# Fitting a minibinder to a Fis family transcriptional regulator

An aspartate stands on a strand of the target, a Fis family transcriptional regulator from Lachnospiraceae, offering its negative charge to any nearby hydrogen bond donor. The site around it includes a nonpolar isoleucine and valine, several charged side chains and a loop of small residues.

Target sequence: MKGKHRVIVSTKRLKYDFEIRRNITIIQGDSATGKTTLVDMIREAVNNPSGASVDLVCDKKCFVLDGTLWKEQLAAVSDSIVFIDEGNEFIKTIEFSKFIQNTDNYYVIVTRESLPALPYSVEEIYGIKTSGKYGRLEQKFNEFYRI

The binder is a helical protein of 64 residues.

Starting sequence: SPAATFERNIRLLERDGRDADARRLRRALREFQRTGELTDEVAEVFKEGYDLSWEARDRARRRQ

Predicted structure:
């Protein structure tokens, strides 16, 4: 139960307030709000920390991982929450899976695809639900739905 | 940093004359710094502080 980390990211129109509970979290779909994504909000806050358009508060550093130099980027990142949006083909590789298993980071991966090379729990697969200006993560599977 | 985000919003509220709101947000910042934890109480004060600081910014812009 160590390793629960609350993330609050806010814009004028949408706020997320959620917890990261294990080292790998899968977020499926953002179909209801397809114009604005959680990862885009995190990226804006991290890249423009002096701006007031997106606020991010968390007890861990947050990092957005993109592109072909992912291994070099991760080499400088520790004890952090690493967000990865869909469209990054490296998340499908055995090389990536082996690499992240030897790190002390938490990974939040947005994808609609199955990622069989990664050792995640089905309990850590979430959908996004929005109500008004609030977004939250909802588990897709839990003990109440195991039949 | 989280402290910098809180402090920016606190200054916006103070500049707008919303001293009570600024003090509430500063107390939440001190509690977060003391415990290292985003409790429900701190999280709600922070989210309210964002909205109020945004309103303060809107008022300042309209005066120009």

Each candidate makes an edit to the current lead, the best binder so far, which at first is the starting design. All structures and outcomes here are computed predictions, and none has been tested by experiment.

## Thr39 to Gln

What happens when the binder's loop residue Thr39 becomes the longer Gln?

Result: Predicted affinity decreases sharply. Thr39 only grazes target Arg6, yet with Gln the binder cannot be placed reliably. So slight a contact does not explain the loss, though Thr may help shape the loop.

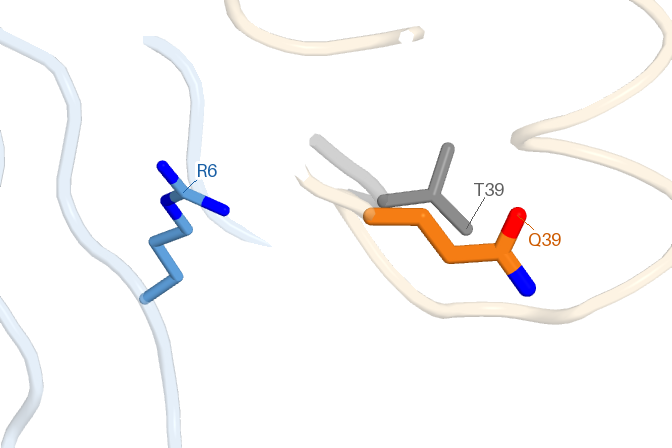
Thr39 to Gln is shown beside target Arg6, with the old side chain gray, the new one orange and the target's residues blue. Each close-up shows one of several predicted models, with close polar atoms joined by dashes; the text goes by what most predictions agree on, which may be fewer bonds.

## Phe46 to Arg

How does the binder fare with Arg in place of Phe46, in its third helix?

Result: There is a large decrease in predicted affinity. Phe46 rests against target Ile8, Asp55 and Val57, while the Arg candidate has no dependable binding geometry. Arg could in principle pair with the aspartate, but its charge probably suits the nonpolar neighbours poorly.

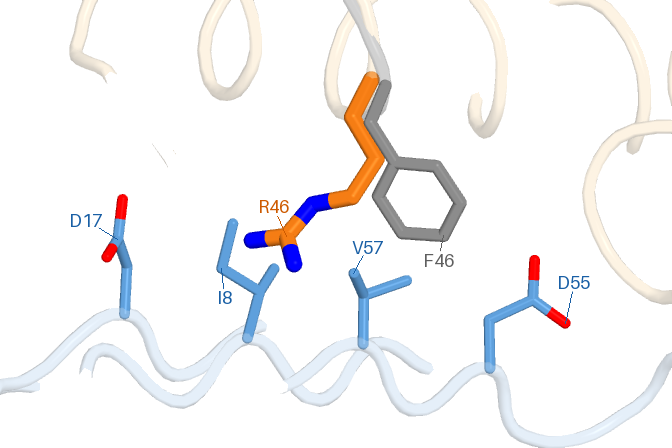
Phe46 to Arg is overlaid on the earlier design's pose, with target Ile8, Asp17, Asp55 and Val57.

## Arg57 to Ser

Farther along that helix, what follows from shortening Arg57 to Ser?

Result: Predicted affinity decreases steeply. Arg57 lies against Ala52 in a target loop, and with Ser the binder's placement becomes uncertain. Ser is probably too short to reach that loop.

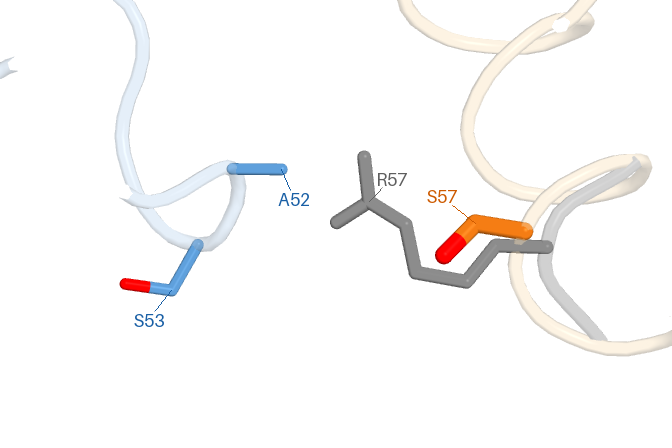
Arg57 to Ser is overlaid on the earlier design's pose, near target Ala52 and Ser53.

## Tyr50 to Gln

What does exchanging the third helix's aromatic Tyr50 for Gln do?

Result: Predicted affinity increases, and this candidate becomes the current lead. Tyr50 lies against target Ser10, Thr11, Lys12 and Asp55, with hydrogen bonds to the backbone of Lys12 and Ser53. Gln still touches Asp55 and instead hydrogen bonds to target Ser10, Lys15 and Asp55. Its amide both donates and accepts, which plausibly suits this polar cluster better than a bulky ring.

Elsewhere, binder Ala43 meets target Arg6, and binder Trp54 meets target Thr11. Binder Leu38 loses its backbone hydrogen bond to Arg6, and binder Phe46 leaves Asp55.

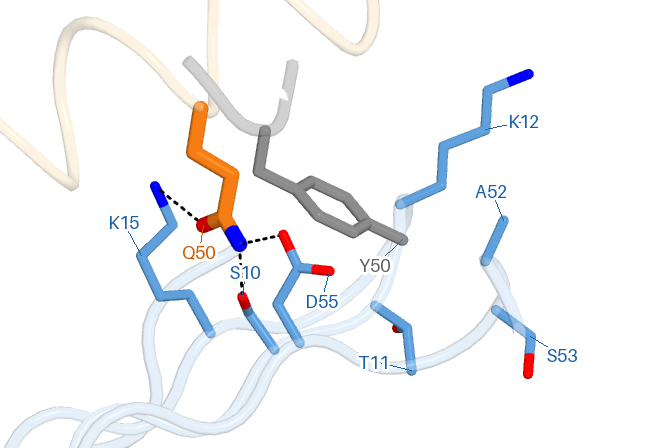
Tyr50 to Gln appears among target Ser10, Thr11, Lys12, Lys15, Ser53 and Asp55.

## Leu38 to Met

With Gln50 carried forward, what is the effect of Met in place of the binder's loop residue Leu38?

Result: The edit decreases predicted affinity. Met touches target Arg6, Ile8 and Val57 as Leu does, and its backbone hydrogen bonds to Arg6. Binder Trp54 gains contact with target Ala52, while Gln50 stops packing against target Asp55. These exchanges give no clear reason, although the less flexible, branched Leu may fit better.

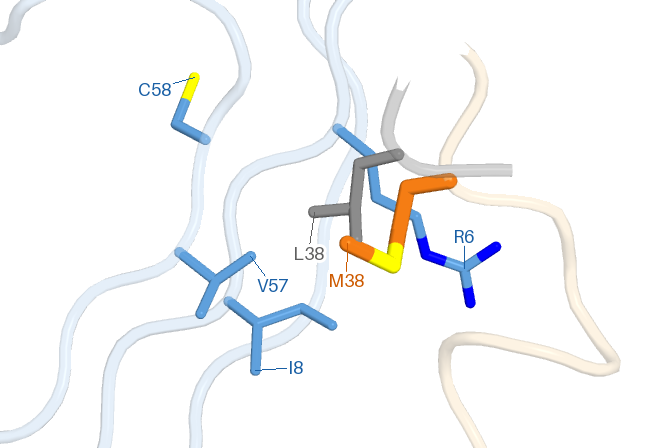
Leu38 to Met is shown with target Arg6, Ile8, Val57 and Cys58.

## Trp54 to Asp

What if Trp54, in the binder's third helix, becomes Asp?

Result: Predicted affinity decreases greatly. Trp covers target Thr11 and Lys12, whereas Asp reaches only Lys12. Binder Lys47 also stops packing against target Lys15, and binder Arg57 loses a hydrogen bond to the backbone of target Ala52. A negative charge near a lysine seems a poor substitute for the broad ring.

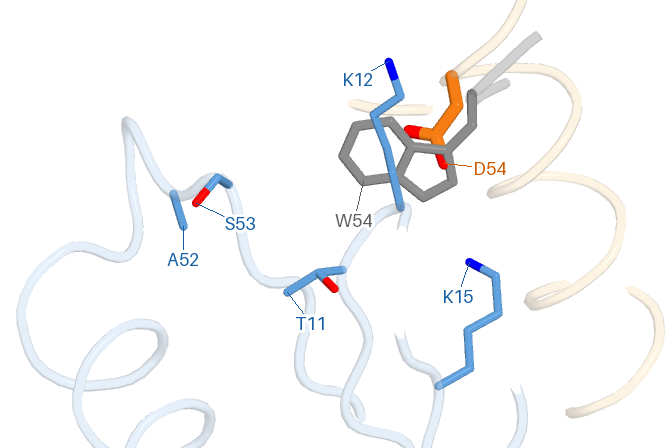
Trp54 to Asp is drawn with target Thr11, Lys12, Lys15, Ala52 and Ser53.

## Thr5 to Val

In the binder's first helix, Thr5 to Val swaps a hydroxyl for a methyl group. Which way does the prediction go?

Result: Predicted affinity increases, so Val5 joins Gln50 in the current lead. Both Thr and Val sit against target Asp55 and Val57. With the partners unchanged, the likely benefit is a more nonpolar surface against Val57 in nearly the same shape.

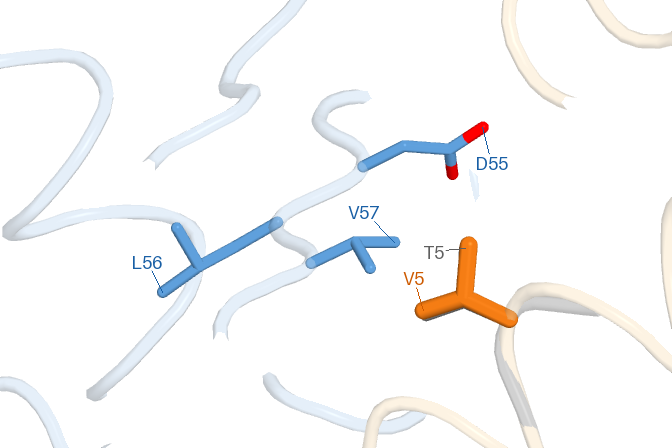
Thr5 to Val is shown beside target Asp55, Leu56 and Val57.

## Glu37 to Leu

How does replacing the acidic Glu37 with Leu in the binder's loop turn out?

Result: Predicted affinity is essentially unchanged, and the current lead keeps Glu37. Either side chain merely brushes target Asp59, which suggests that the charge here matters little to the interface.

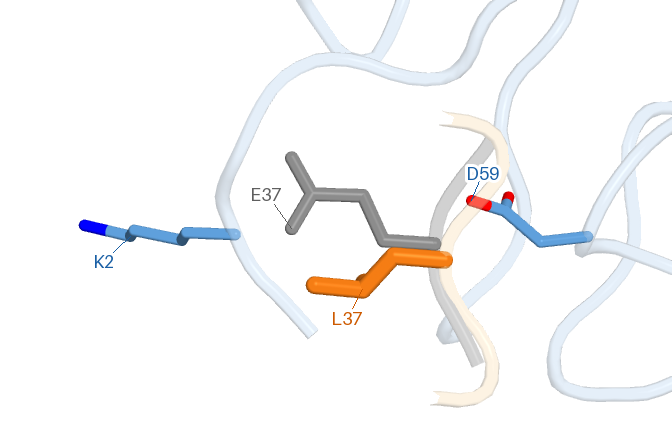
Glu37 to Leu appears with target Lys2 and Asp59.

## Arg8 to Gly

What comes of changing Arg8, in the binder's first helix, to Gly?

Result: A large decrease in predicted affinity follows. Arg8 forms a salt bridge with target Asp55, touches Ala52 and hydrogen bonds to the backbone of Gly51. Gly makes no lasting contact, and the binder shifts on the target. Its flexibility may also weaken the helix.

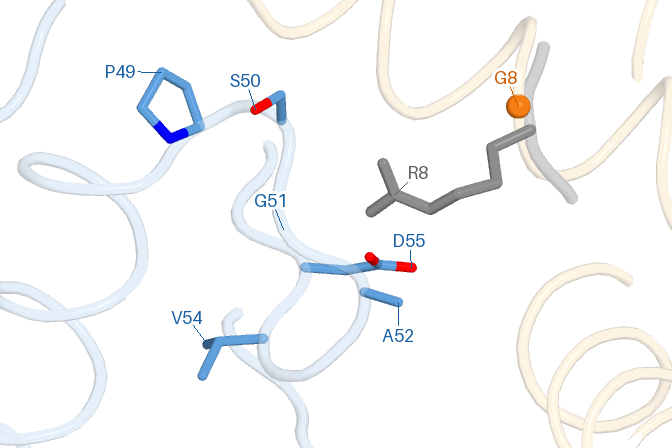
Arg8 to Gly is shown with target residues including Gly51, Ala52 and Asp55.

## Arg8 to Leu

What about Leu, a residue well suited to helices, in place of Arg8?

Result: Predicted affinity again decreases sharply, and no trustworthy complex emerges. Leu's side chain can supply neither the salt bridge to target Asp55 nor the hydrogen bond to target Gly51. Together, the Gly and Leu candidates suggest that this position needs the reach and charged tip of Arg.

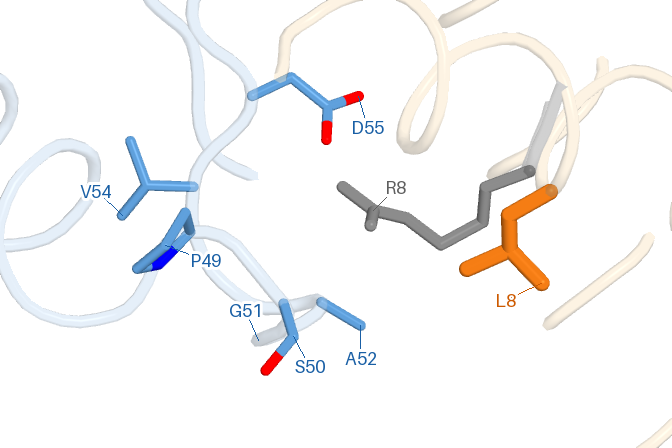
Arg8 to Leu is overlaid on the earlier design's pose, near target Gly51, Ala52 and Asp55.

## Asn9 to Tyr

Next door in the first helix, what does enlarging Asn9 to Tyr do?

Result: It decreases predicted affinity substantially. Tyr hydrogen bonds to target Asp55, as Asn does, and also presses against it. However, binder Gln50 loses its own hydrogen bond to Asp55, and binder Arg8 stops touching target Ala52. The ring probably crowds the other groups gathered around the aspartate.

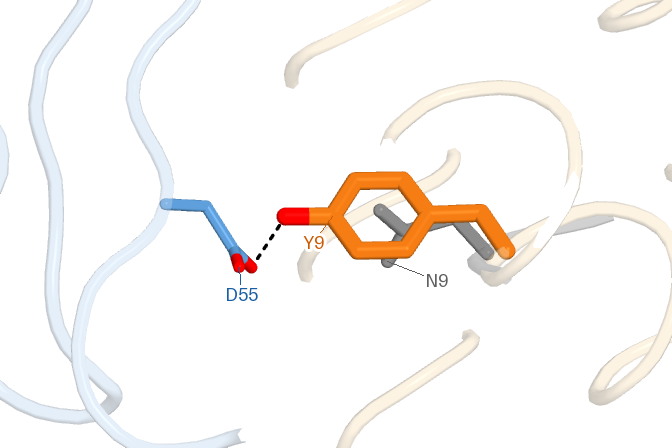
Asn9 to Tyr is drawn beside target Asp55.

## Arg57 to Phe

How does the binder respond when Arg57 becomes the large, nonpolar Phe?

Result: Predicted affinity decreases by a wide margin. In the current lead, Arg57 hydrogen bonds to the backbone of target Ala52. The Phe ring has no donor, and the candidate finds no convincing placement. Since Ser also fares badly, length and hydrogen bonding may be needed together.

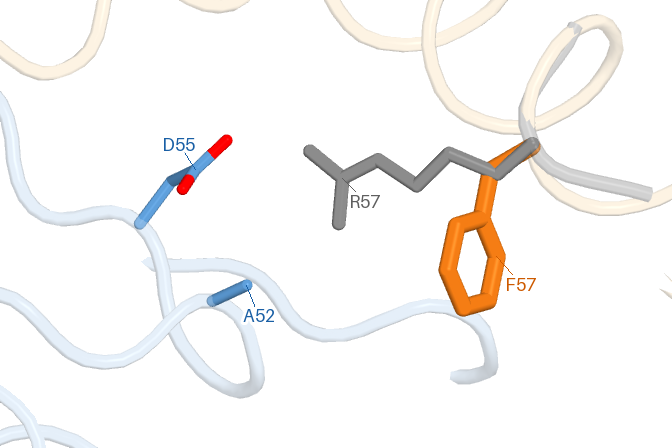
Arg57 to Phe is overlaid on the earlier design's pose, with target Ala52 and Asp55.

## Phe6 to Leu

What happens when Phe6, in the binder's first helix, gives way to Leu?

Result: Predicted affinity decreases. Phe rests on target Val57, which Leu hardly reaches. Binder Val5, Arg8 and Leu38 also lose their packing against target Val57, Ala52 and Ile8, respectively. Binder Trp54 gains hydrogen bonds to target Ser10 and the Thr11 backbone, and binder Arg57 gains a salt bridge to target Asp55, but these apparently do not make up for the looser packing.

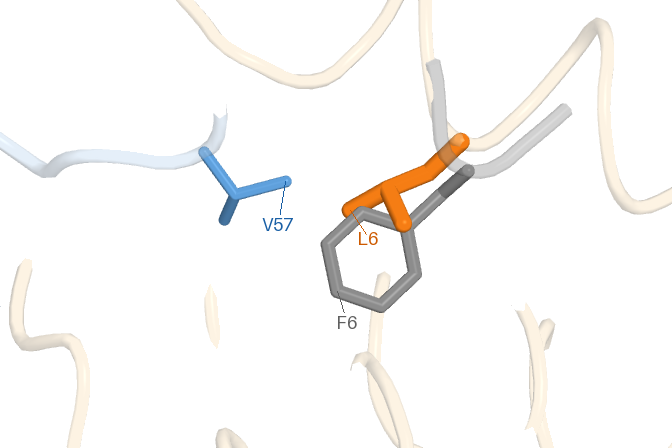
Phe6 to Leu is shown next to target Val57.

## Gln50 to Asn

Binder Gln50 to Asn keeps the amide and shortens the side chain by a carbon. What is the effect?

Result: Predicted affinity increases, and the current lead now carries Asn50 with Val5. Asn retains the hydrogen bonds to target Ser10 and Asp55 but gives up the bond to Lys15. Binder Leu38 leaves target Ile8 and gains packing and a backbone hydrogen bond with target Asp59. Binder Asp51 gains a hydrogen bond to target Tyr134, while binder Lys47 loses its backbone bond to Lys15. The shorter amide may be easier to hold still, or may let the binder settle more favorably.

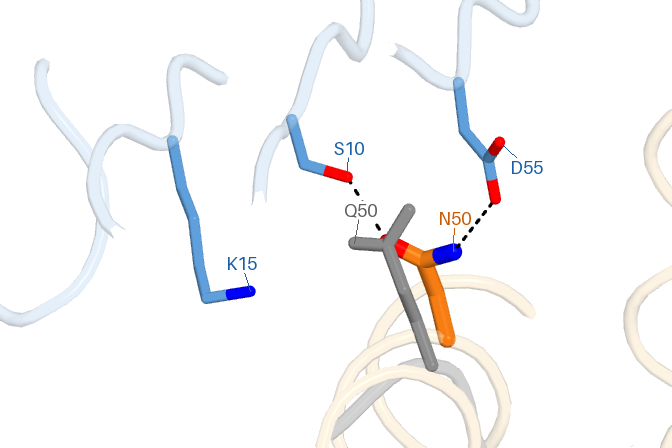
Gln50 to Asn appears with target Ser10, Lys15 and Asp55.

## Ala43 to Leu

What does the added bulk of Ala43 to Leu do in the binder's third helix?

Result: Predicted affinity stays about level, so Ala43 remains. Ala touches target Arg6, and Leu reaches Ile8 as well. Binder Leu38 gains target Cys58 but loses Arg6, while binder Phe6 and Phe32 part from target Val57 and Asp59, respectively. The gains and losses seem to cancel.

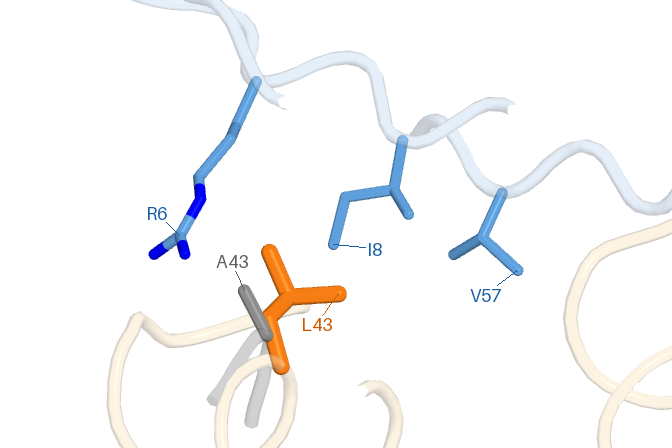
Ala43 to Leu is drawn with target Arg6, Ile8 and Val57.

## Val5 to Gln

How does a longer, polar Gln compare with Val5 in the binder's first helix?

Result: Predicted affinity decreases markedly. Val contacts target Asp55 and Val57. Gln keeps Asp55 but trades Val57 for target Leu56, also hydrogen bonding to its backbone. Binder Leu38 lets go of target Asp59, regaining Ile8 and a backbone bond to Arg6, and binder Asp40 moves away from the like charge of target Glu19. As with Thr, a polar group here probably serves Val57 less well than Val does.

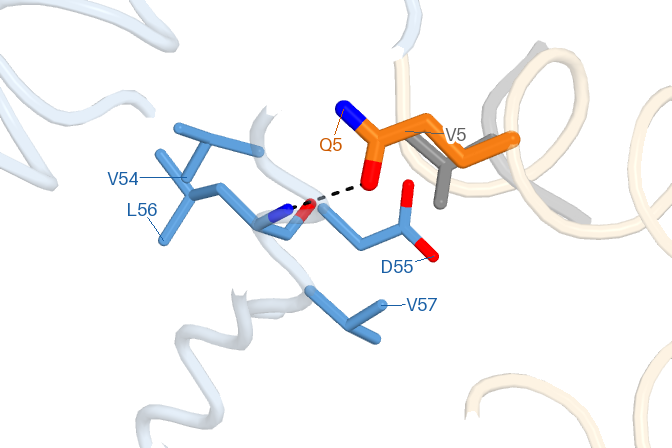
Val5 to Gln is shown along target Val54, Asp55, Leu56 and Val57.

## Leu38 to Ala

Back in the binder's loop, what follows from trimming Leu38 to Ala?

Result: The decrease in predicted affinity is large. Leu38 nestles against target Arg6, Val57 and Asp59, with a backbone hydrogen bond to Asp59. With Ala, the binding arrangement is uncertain. Ala has the same backbone groups, so the missing nonpolar bulk is the likely cause, consistent with the milder loss for Met.

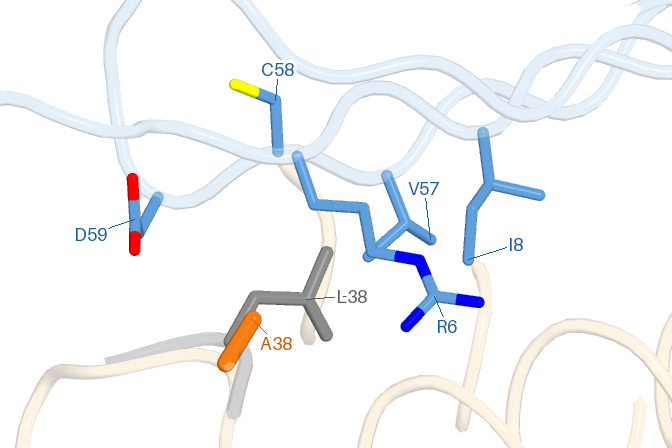
Leu38 to Ala is overlaid on the earlier design's pose, with target Arg6, Ile8, Val57, Cys58 and Asp59.

## Lys47 to Phe

What happens if Lys47, in the binder's third helix, becomes the uncharged Phe?

Result: Predicted affinity decreases strongly. Lys47 lies against target Ile8, Asp17 and Tyr134 and forms a salt bridge with Asp17, despite the nearby positive charges of target Arg6 and Arg136. Phe keeps that packing and adds target Lys15, but forfeits the salt bridge. Binder Phe32 and Leu38 also lose target Asp59, although Leu38 gains a backbone bond to Arg6. The charge pair appears to be worth more than extra packing and relief from repulsion.

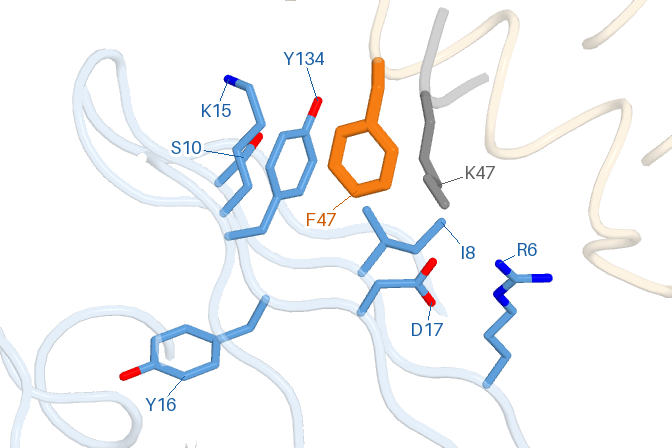
Lys47 to Phe appears among target Arg6, Ile8, Lys15, Asp17 and Tyr134.

## Thr5 to Val with Tyr50 to Asn

The best design overall carries Thr5 to Val and Tyr50 to Asn, the latter reached through Gln. Its predicted affinity is far higher than that of the starting design, and its interface is modelled with confidence.

Final sequence: SPAAVFERNIRLLERDGRDADARRLRRALREFQRTGELTDEVAEVFKEGNDLSWEARDRARRRQ

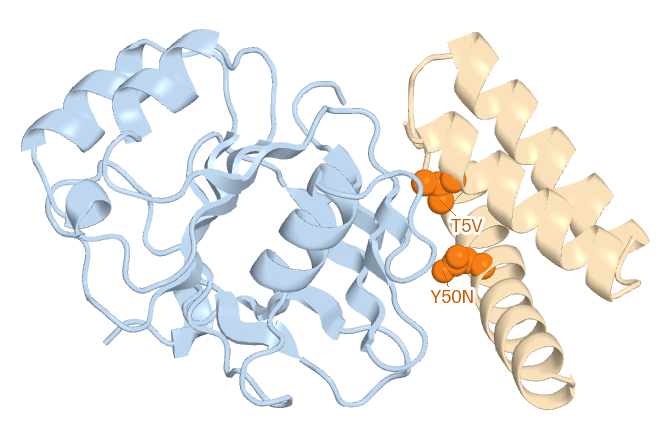
The whole final complex shows the target in pale blue and the binder in pale orange, with the edited side chains Val5 and Asn50 as orange spheres.

The predictions favor a binder that surrounds target Asp55 with polar partners: salt bridges from Arg8 and Arg57, and hydrogen bonds from the compact amides of Asn9 and Asn50. The arginines also reach the target's loop backbone at Gly51 and Ala52, and Asn50 links to target Ser10.

Beside this network, they favor nonpolar cover for target Val57 from the binder's small, branched Val5, aromatic Phe6 and Phe46, and loop residue Leu38. Along the binder's third helix, they favor the broad ring of Trp54 against target Thr11 and Lys12, and a positive Lys47 opposite target Asp17. Binder Asp51 pairs with target Lys15 and Lys133, and binder Asp40 and Glu44 with target Arg6, though no candidate tests these.

On the binder, the predictions argue against replacing Arg8, Arg57 or Lys47 with uncharged residues, shrinking Phe6, Leu38 or Trp54, putting polar groups at positions 5 or 46, and placing Tyr at 9 or 50. Positions 37 and 43 accept Leu without predicted gain, while Thr39 is much preferred to Gln despite scarcely meeting the target.